Tuning a minibinder against ATP synthase subunit delta

The target is bacterial ATP synthase F1 subunit delta, or a domain of it: MSSATVNDFFQAITSSGASKDDLNIIYDSVKKFSEATSKNKNIKVFLSNDIYPAESKLDVIKDVVGEKQQAINFFKTIIDFGILNDLISSSEFFLKKIRSILSKVKVKVVVSSLTQRKEEIVRKGLEEVWGSDLEIDFFIDKEIIGGVILQVEDKFFDGSISGKLKKINNII

The starting design is a 75-residue minibinder: DDDDDDDDDDDEDDRKFLKEFMTLYIKVNFLGGSSKLRKKYLKQLEKFLDRNDDRDNSREFRLAIKIFKRLIASM

In silico complex, binder last:
């Protein structure tokens, strides 16, 4: 017996004619949802447990993602079709699919220390390389040996991969 | 053997059914807009379920019927 997956639901949303505004709201909400379930084991355990009623799960989700009607409708539908657990485990796959439609590029930046000046330098350098609408998330890892580590979607880059990336790494 | 592959086709057919149901459900519940447009999509959803009533042993069909009944009760 097959069951619904996050990919099946993504295809259904696009086939239904969801607007880019709707997709942006869904994207932001799923990003917040994914961050909360990754960082808070109690939220993840509660939402994963089929014993709890859908209304109780929606209340927790509203606290995490906000109360925009499109977001509430999305998560209610996810719960109704029984794919909330698949969303918890596969949220990055879902986000990647929506980013593709919205022409967003996700960049994770890992640095040993972060200041506002370093952030501005890295953002400017990344805009020179990709020139597109960027979603940039900064992470601090004091264990790296200076410089910067970049992950653009699923690909990792260090300062030695390209001239423009090396330029960013050398400034930091 | 090749003769035993029919079970895989049934799983794909059930998945296609559920995806079509999801698409119509999303139009009613998520994207419906005006009351008239929402009623139009609801009628399409009902007709979709009616023409698939030979699936009464399917887990996906029973789930779709359960979800549809919940939607009607909430209106």

All structures and binding effects here are predictions from evaluating computer-modelled interfaces, and none is measured.

Step 1 is M22→Y, with the starting design as the reference. M22, in the binder's first helix, rests against the target's F9, A12 and F81. How does M22→Y change affinity for the target?

Prediction: It probably lowers it sharply. The variant has no reliable modelled placement on the target. A flexible methionine can mould itself to this nonpolar patch, where a rigid ring with a hydroxyl may not fit.

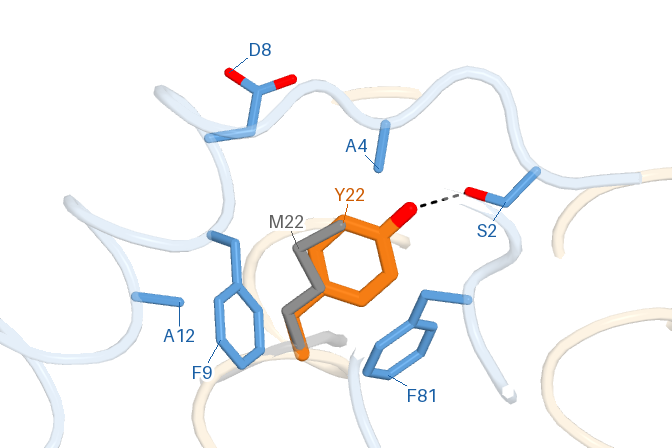
M22→Y near target S2, A4, D8, F9, A12 and F81, with the old side chain in gray, the new one in orange and target residues in blue. Dashes in these pictures mark polar contacts in a single prediction; the description keeps to bonds found in a majority of the models.

Step 2 is I67→L, in the binder's third helix, where the isoleucine lies against target D80 and F81. Does this make a better or a worse binder?

Prediction: A better binder, which becomes the reference. L67 touches the same residues, so the contacts alone do not explain the gain. Leucine generally suits helices better, and its shape may sit more comfortably beside F81.

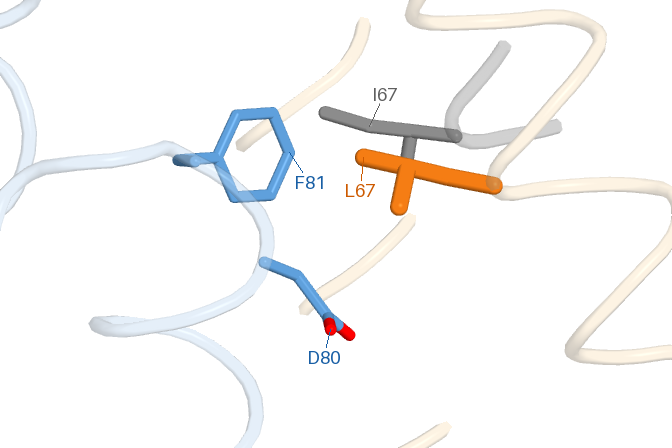
I67→L beside target D80 and F81.

Step 3 is R59→E, reversing a charge in the third helix where the arginine leans on target M1. Does the variant gain or lose affinity?

Prediction: Neither; affinity is about the same, and R59 stays. The glutamate only grazes M1, suggesting that the arginine's contact contributes little.

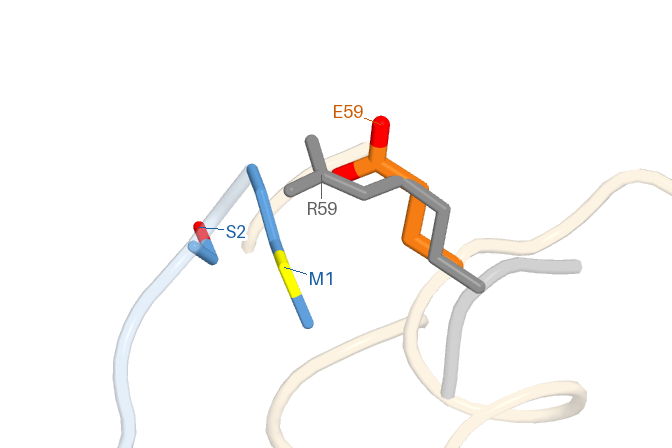
R59→E near target M1 and S2.

Step 4 is M22→R, at the methionine that meets target F9, A12 and F81. Is that good or bad for binding?

Prediction: Very bad. Again the model finds no trustworthy bound arrangement. Arginine is flexible but would bring a charge among nonpolar groups. Together with tyrosine, it suggests that this spot tolerates larger, more polar side chains poorly.

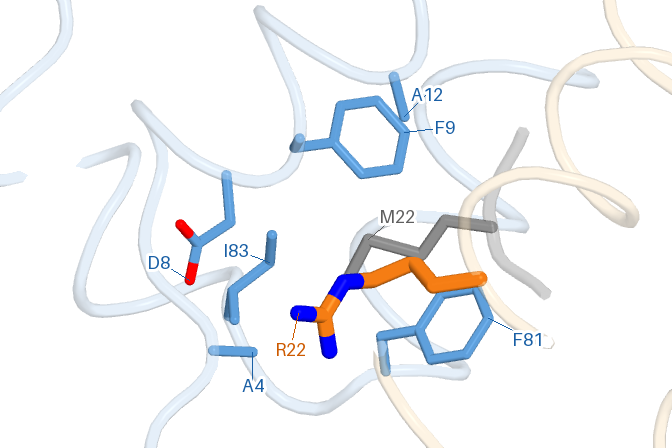
M22→R near target A4, D8, F9, A12, F81 and I83.

Step 5 is L67→H, replacing the leucine that contacts target D80 and F81. Is the variant worse at binding than the reference?

Prediction: Yes, far worse. H67 touches target K76, T77 and D80 and hydrogen-bonds to D80, but leaves F81. Elsewhere, binder K19 loses its salt bridge to target D8, and binder F30 gives up target N73 while gaining D22. The new hydrogen bond apparently cannot replace the nonpolar contact with F81 that both leucine and isoleucine provide.

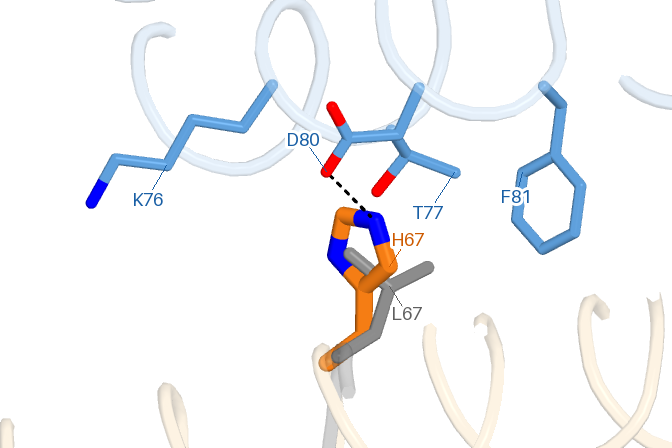
L67→H near target K76, T77, D80 and F81, with the old binder laid onto the new pose.

Step 6 is K27→L, in the first helix, where the lysine sits against target S16. Is the binder any worse after this mutation?

Prediction: Yes, it binds worse, so K27 stays. Leucine still touches S16, leaving no obvious explanation in the contacts. Lysine may be better suited to lying beside a polar serine, since its charged tip can reach water.

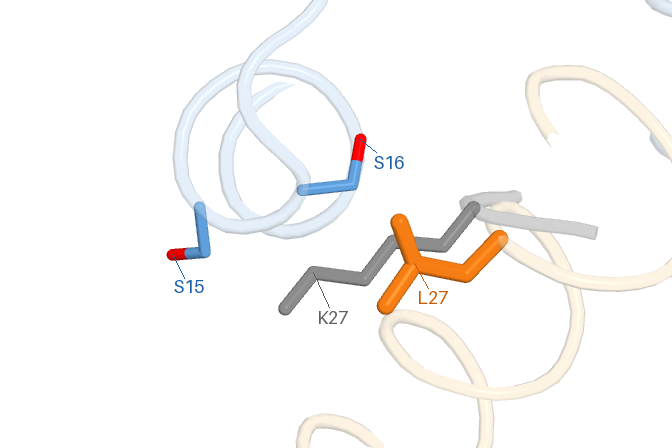
K27→L beside target S15 and S16.

Step 7 is F30→I. This first-helix phenylalanine contacts the target's I26, Q70, N73 and F74. What does the mutation do to affinity?

Prediction: It probably raises it greatly, and the variant becomes the reference. I30 keeps target N73 and F74, leaves target I26, reaches T77 and makes a backbone hydrogen bond to Q70. Binder L31 also gains contact with target D22. A smaller side chain that is still nonpolar may let this end of the helix settle more snugly.

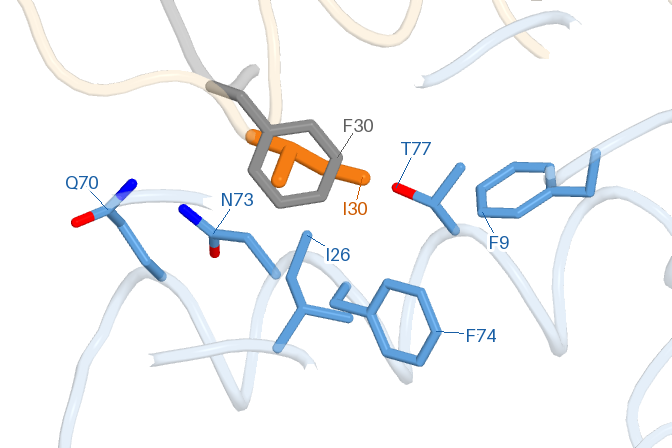
F30→I among target F9, I26, Q70, N73, F74 and T77.

Step 8 is S58→G, at a binder loop residue with no lasting target contact. Would you expect a better or a worse binder?

Prediction: Neither; it stays comparable, and S58 remains. Glycine makes no lasting contact either, and the loop seems to tolerate its flexibility.

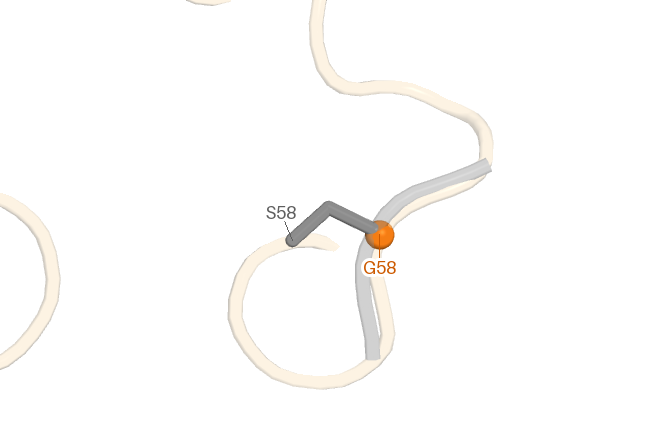
S58→G, with no target residue close enough to be drawn.

Step 9 is L31→E, at the first-helix leucine that lies against target S16, A18 and D22. Is affinity gained or lost?

Prediction: Much of it is lost. E31 still touches S16 and A18, and hydrogen-bonds to S16 and the A18 backbone, but leaves D22. Binder I30 loses its hydrogen bond to target Q70 and its contact with T77, and binder R59 loses target M1. A negative charge near D22 is plausibly repelled, disturbing the neighbouring fit by more than the new bonds repay.

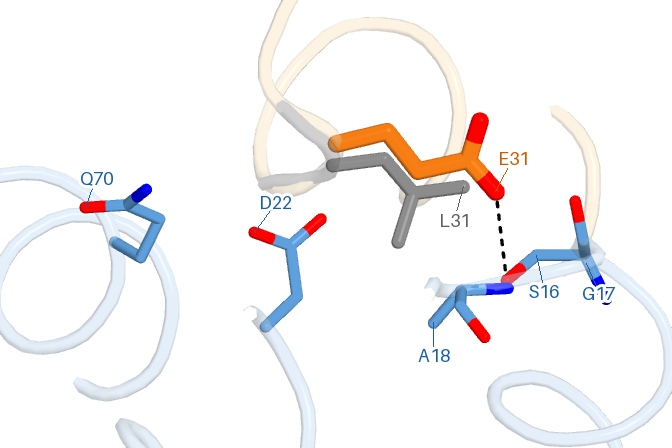
L31→E near target S16, G17, A18, D22 and Q70.

Step 10 is L63→F, in the third helix, where the leucine only brushes target D80 and F81. Good or bad for binding?

Prediction: Good, and the variant becomes the reference. F63 rests against target M1, S2 and F81. Binder Y25 gains contact with target D80 and binder E60 hydrogen-bonds to target S3, while R59 lets go of M1. The larger ring probably fills space that leucine left open between F81 and the start of the target chain.

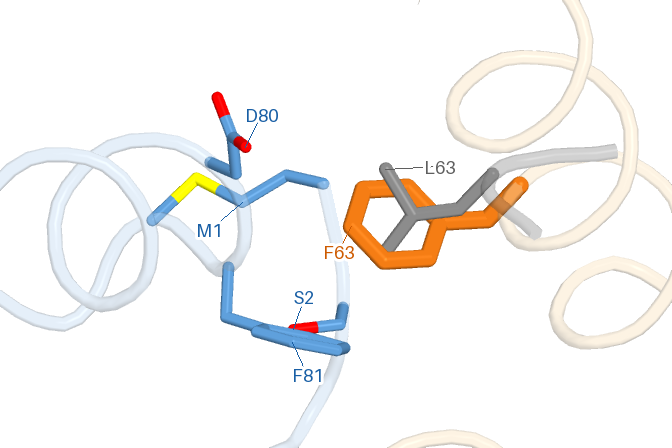
L63→F near target M1, S2, D80 and F81.

Step 11 is N29→G, at a first-helix residue that makes a backbone hydrogen bond to target N73. Does this variant bind worse than the reference?

Prediction: Yes, it is worse, so N29 stays. The bond to N73 survives, but those from binder I30 to target Q70 and binder E60 to target S3 disappear. Glycine may loosen the helix enough to shift the binder.

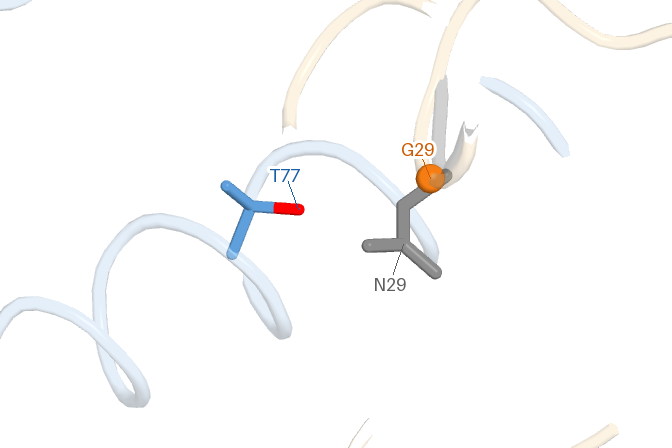
N29→G near target T77.

Step 12 is R70→K, in the third helix, where the arginine now has only marginal contact with target D80. Does the swap leave a worse binder?

Prediction: No, it binds about the same, and R70 stays. K70 forms a salt bridge with D80, while binder E60 loses its hydrogen bond to target S3. These changes may offset each other, or both may matter little.

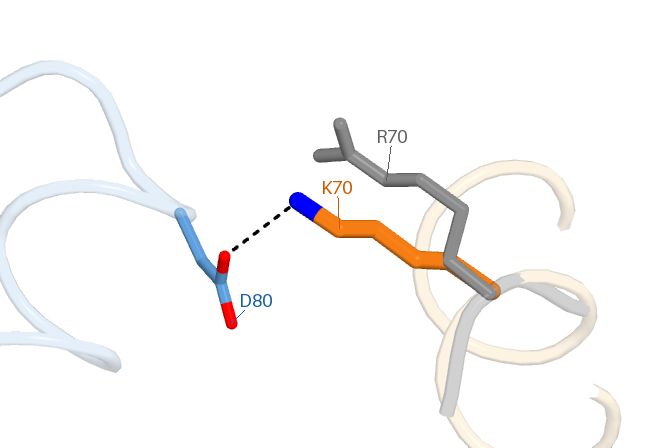
R70→K beside target D80.

Step 13 is D10→N, in the acidic stretch that opens the binder, where the aspartate has no persistent target contact. How does affinity change?

Prediction: It probably stays unchanged, and D10 is retained. Asparagine also stays clear of the target, so removing this charge seems to matter little.

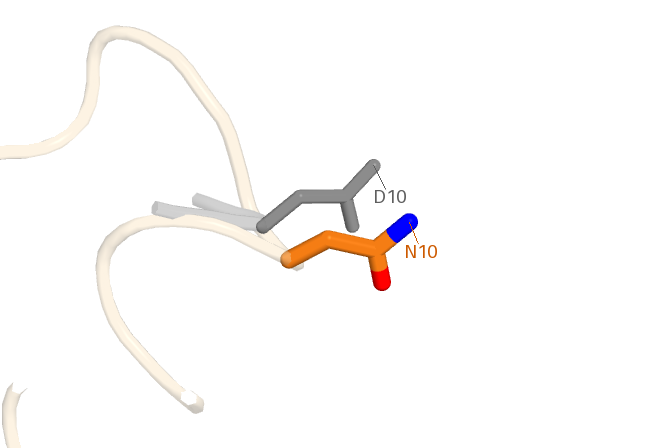
D10→N, with no target residue near enough to show.

Step 14 is I26→K. The binder's I26, in the first helix, nestles against target F9, A12, I13 and S16. Is the result a better or a worse binder?

Prediction: A far worse binder, with no dependable modelled position on the target. The patch is largely nonpolar and seems closely matched to isoleucine, so a long, charged side chain is probably costly to bury there.

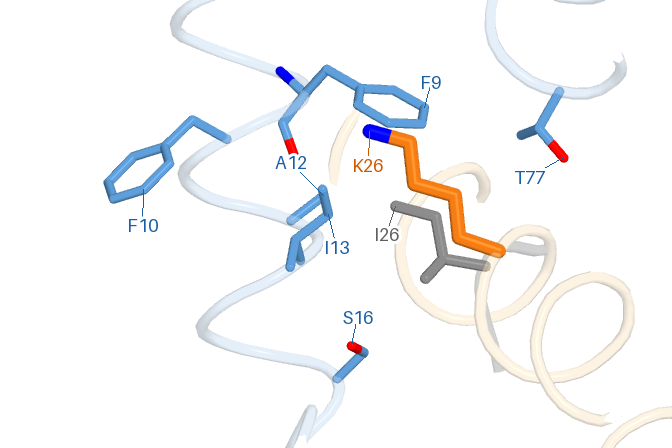
I26→K near target F9, F10, A12, I13, S16 and T77, with the variant laid onto the earlier design's pose.

Step 15 is I26→Y, at the same binder isoleucine facing target F9, A12, I13 and S16. Does this variant gain or lose affinity?

Prediction: It loses a great deal. Y26 keeps F9, I13 and S16 but not A12. Binder I30 loses its Q70 hydrogen bond and T77 contact, and binder L31 loses target D22. The ring may prop the helix away from the target. Both replacements suggest that this position needs a compact, nonpolar side chain.

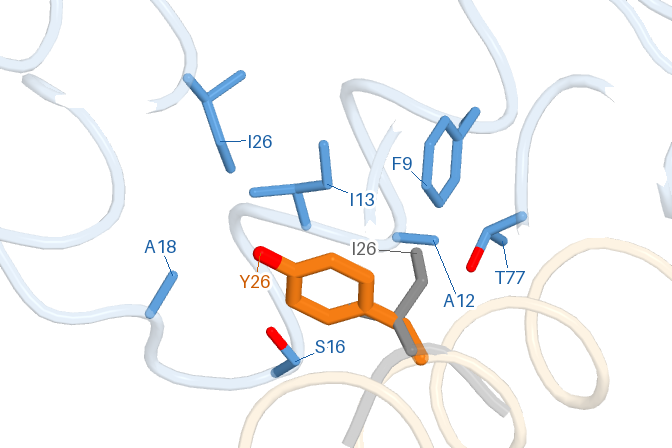
I26→Y near target F9, A12, I13, S16, A18, I26 and T77.

Step 16 is D6→E, at an aspartate in the binder's acidic opening stretch that holds no regular contact with the target. Is it good or bad for binding?

Prediction: Neither, so D6 stays. E6 keeps the charge and remains away from the interface. Binder R15 gains a hydrogen bond to target S3, without an evident benefit.

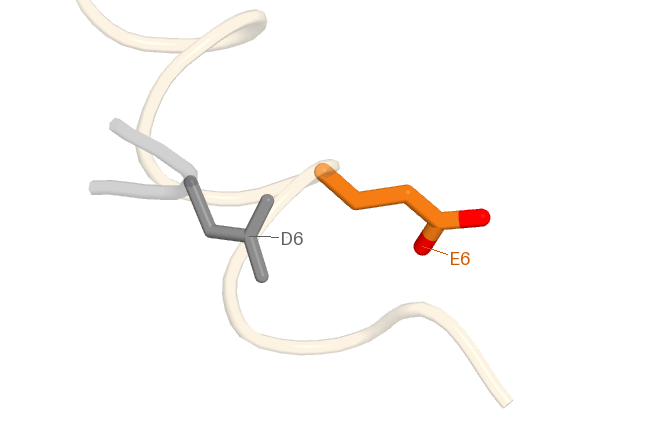
D6→E, with the old binder laid onto the new pose and no target residue close enough to be drawn.

The best design overall carries F30→I + L63→F + I67→L. Its modelled interface is confident, and it is predicted to bind far better than the starting design.

Its sequence is: DDDDDDDDDDDEDDRKFLKEFMTLYIKVNILGGSSKLRKKYLKQLEKFLDRNDDRDNSREFRFAIKLFKRLIASM

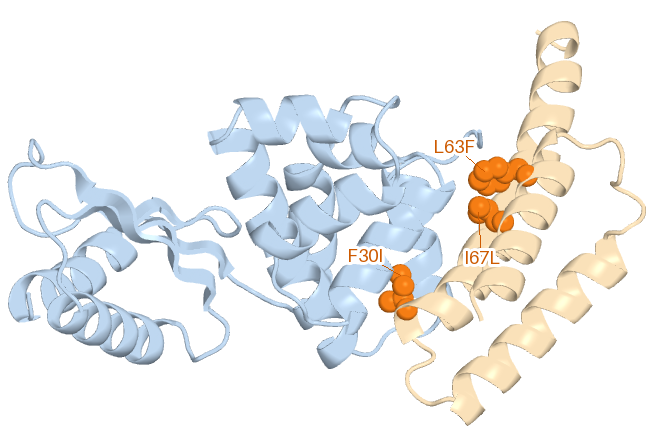
The whole final complex, with the target in pale blue, the binder in pale orange and the side chains that differ from the start as orange spheres.

For this target, the predictions favor nonpolar side chains of the right size. On the binder's first helix, that means methionine at 22 against target F9 and F81, isoleucine at 26 against F9, A12 and I13, isoleucine at 30 against F74 and T77, and leucine at 31 against S16, A18 and D22. On the third helix, phenylalanine at 63 and leucine at 67 both meet target F81. Binder L18, F21 and Y25 also surround F81, and binder R15 and K19 form salt bridges to target D8, though these positions go untested.

The predictions argue against tyrosine or a positive charge at binder positions 22 and 26, glutamate at 31 and histidine at 67. They also prefer lysine to leucine at 27, and asparagine to glycine at 29. The mutations tried at 6, 10, 58, 59 and 70 make little predicted difference. Throughout, the modelled interfaces reward a close nonpolar fit more reliably than an added hydrogen bond or salt bridge.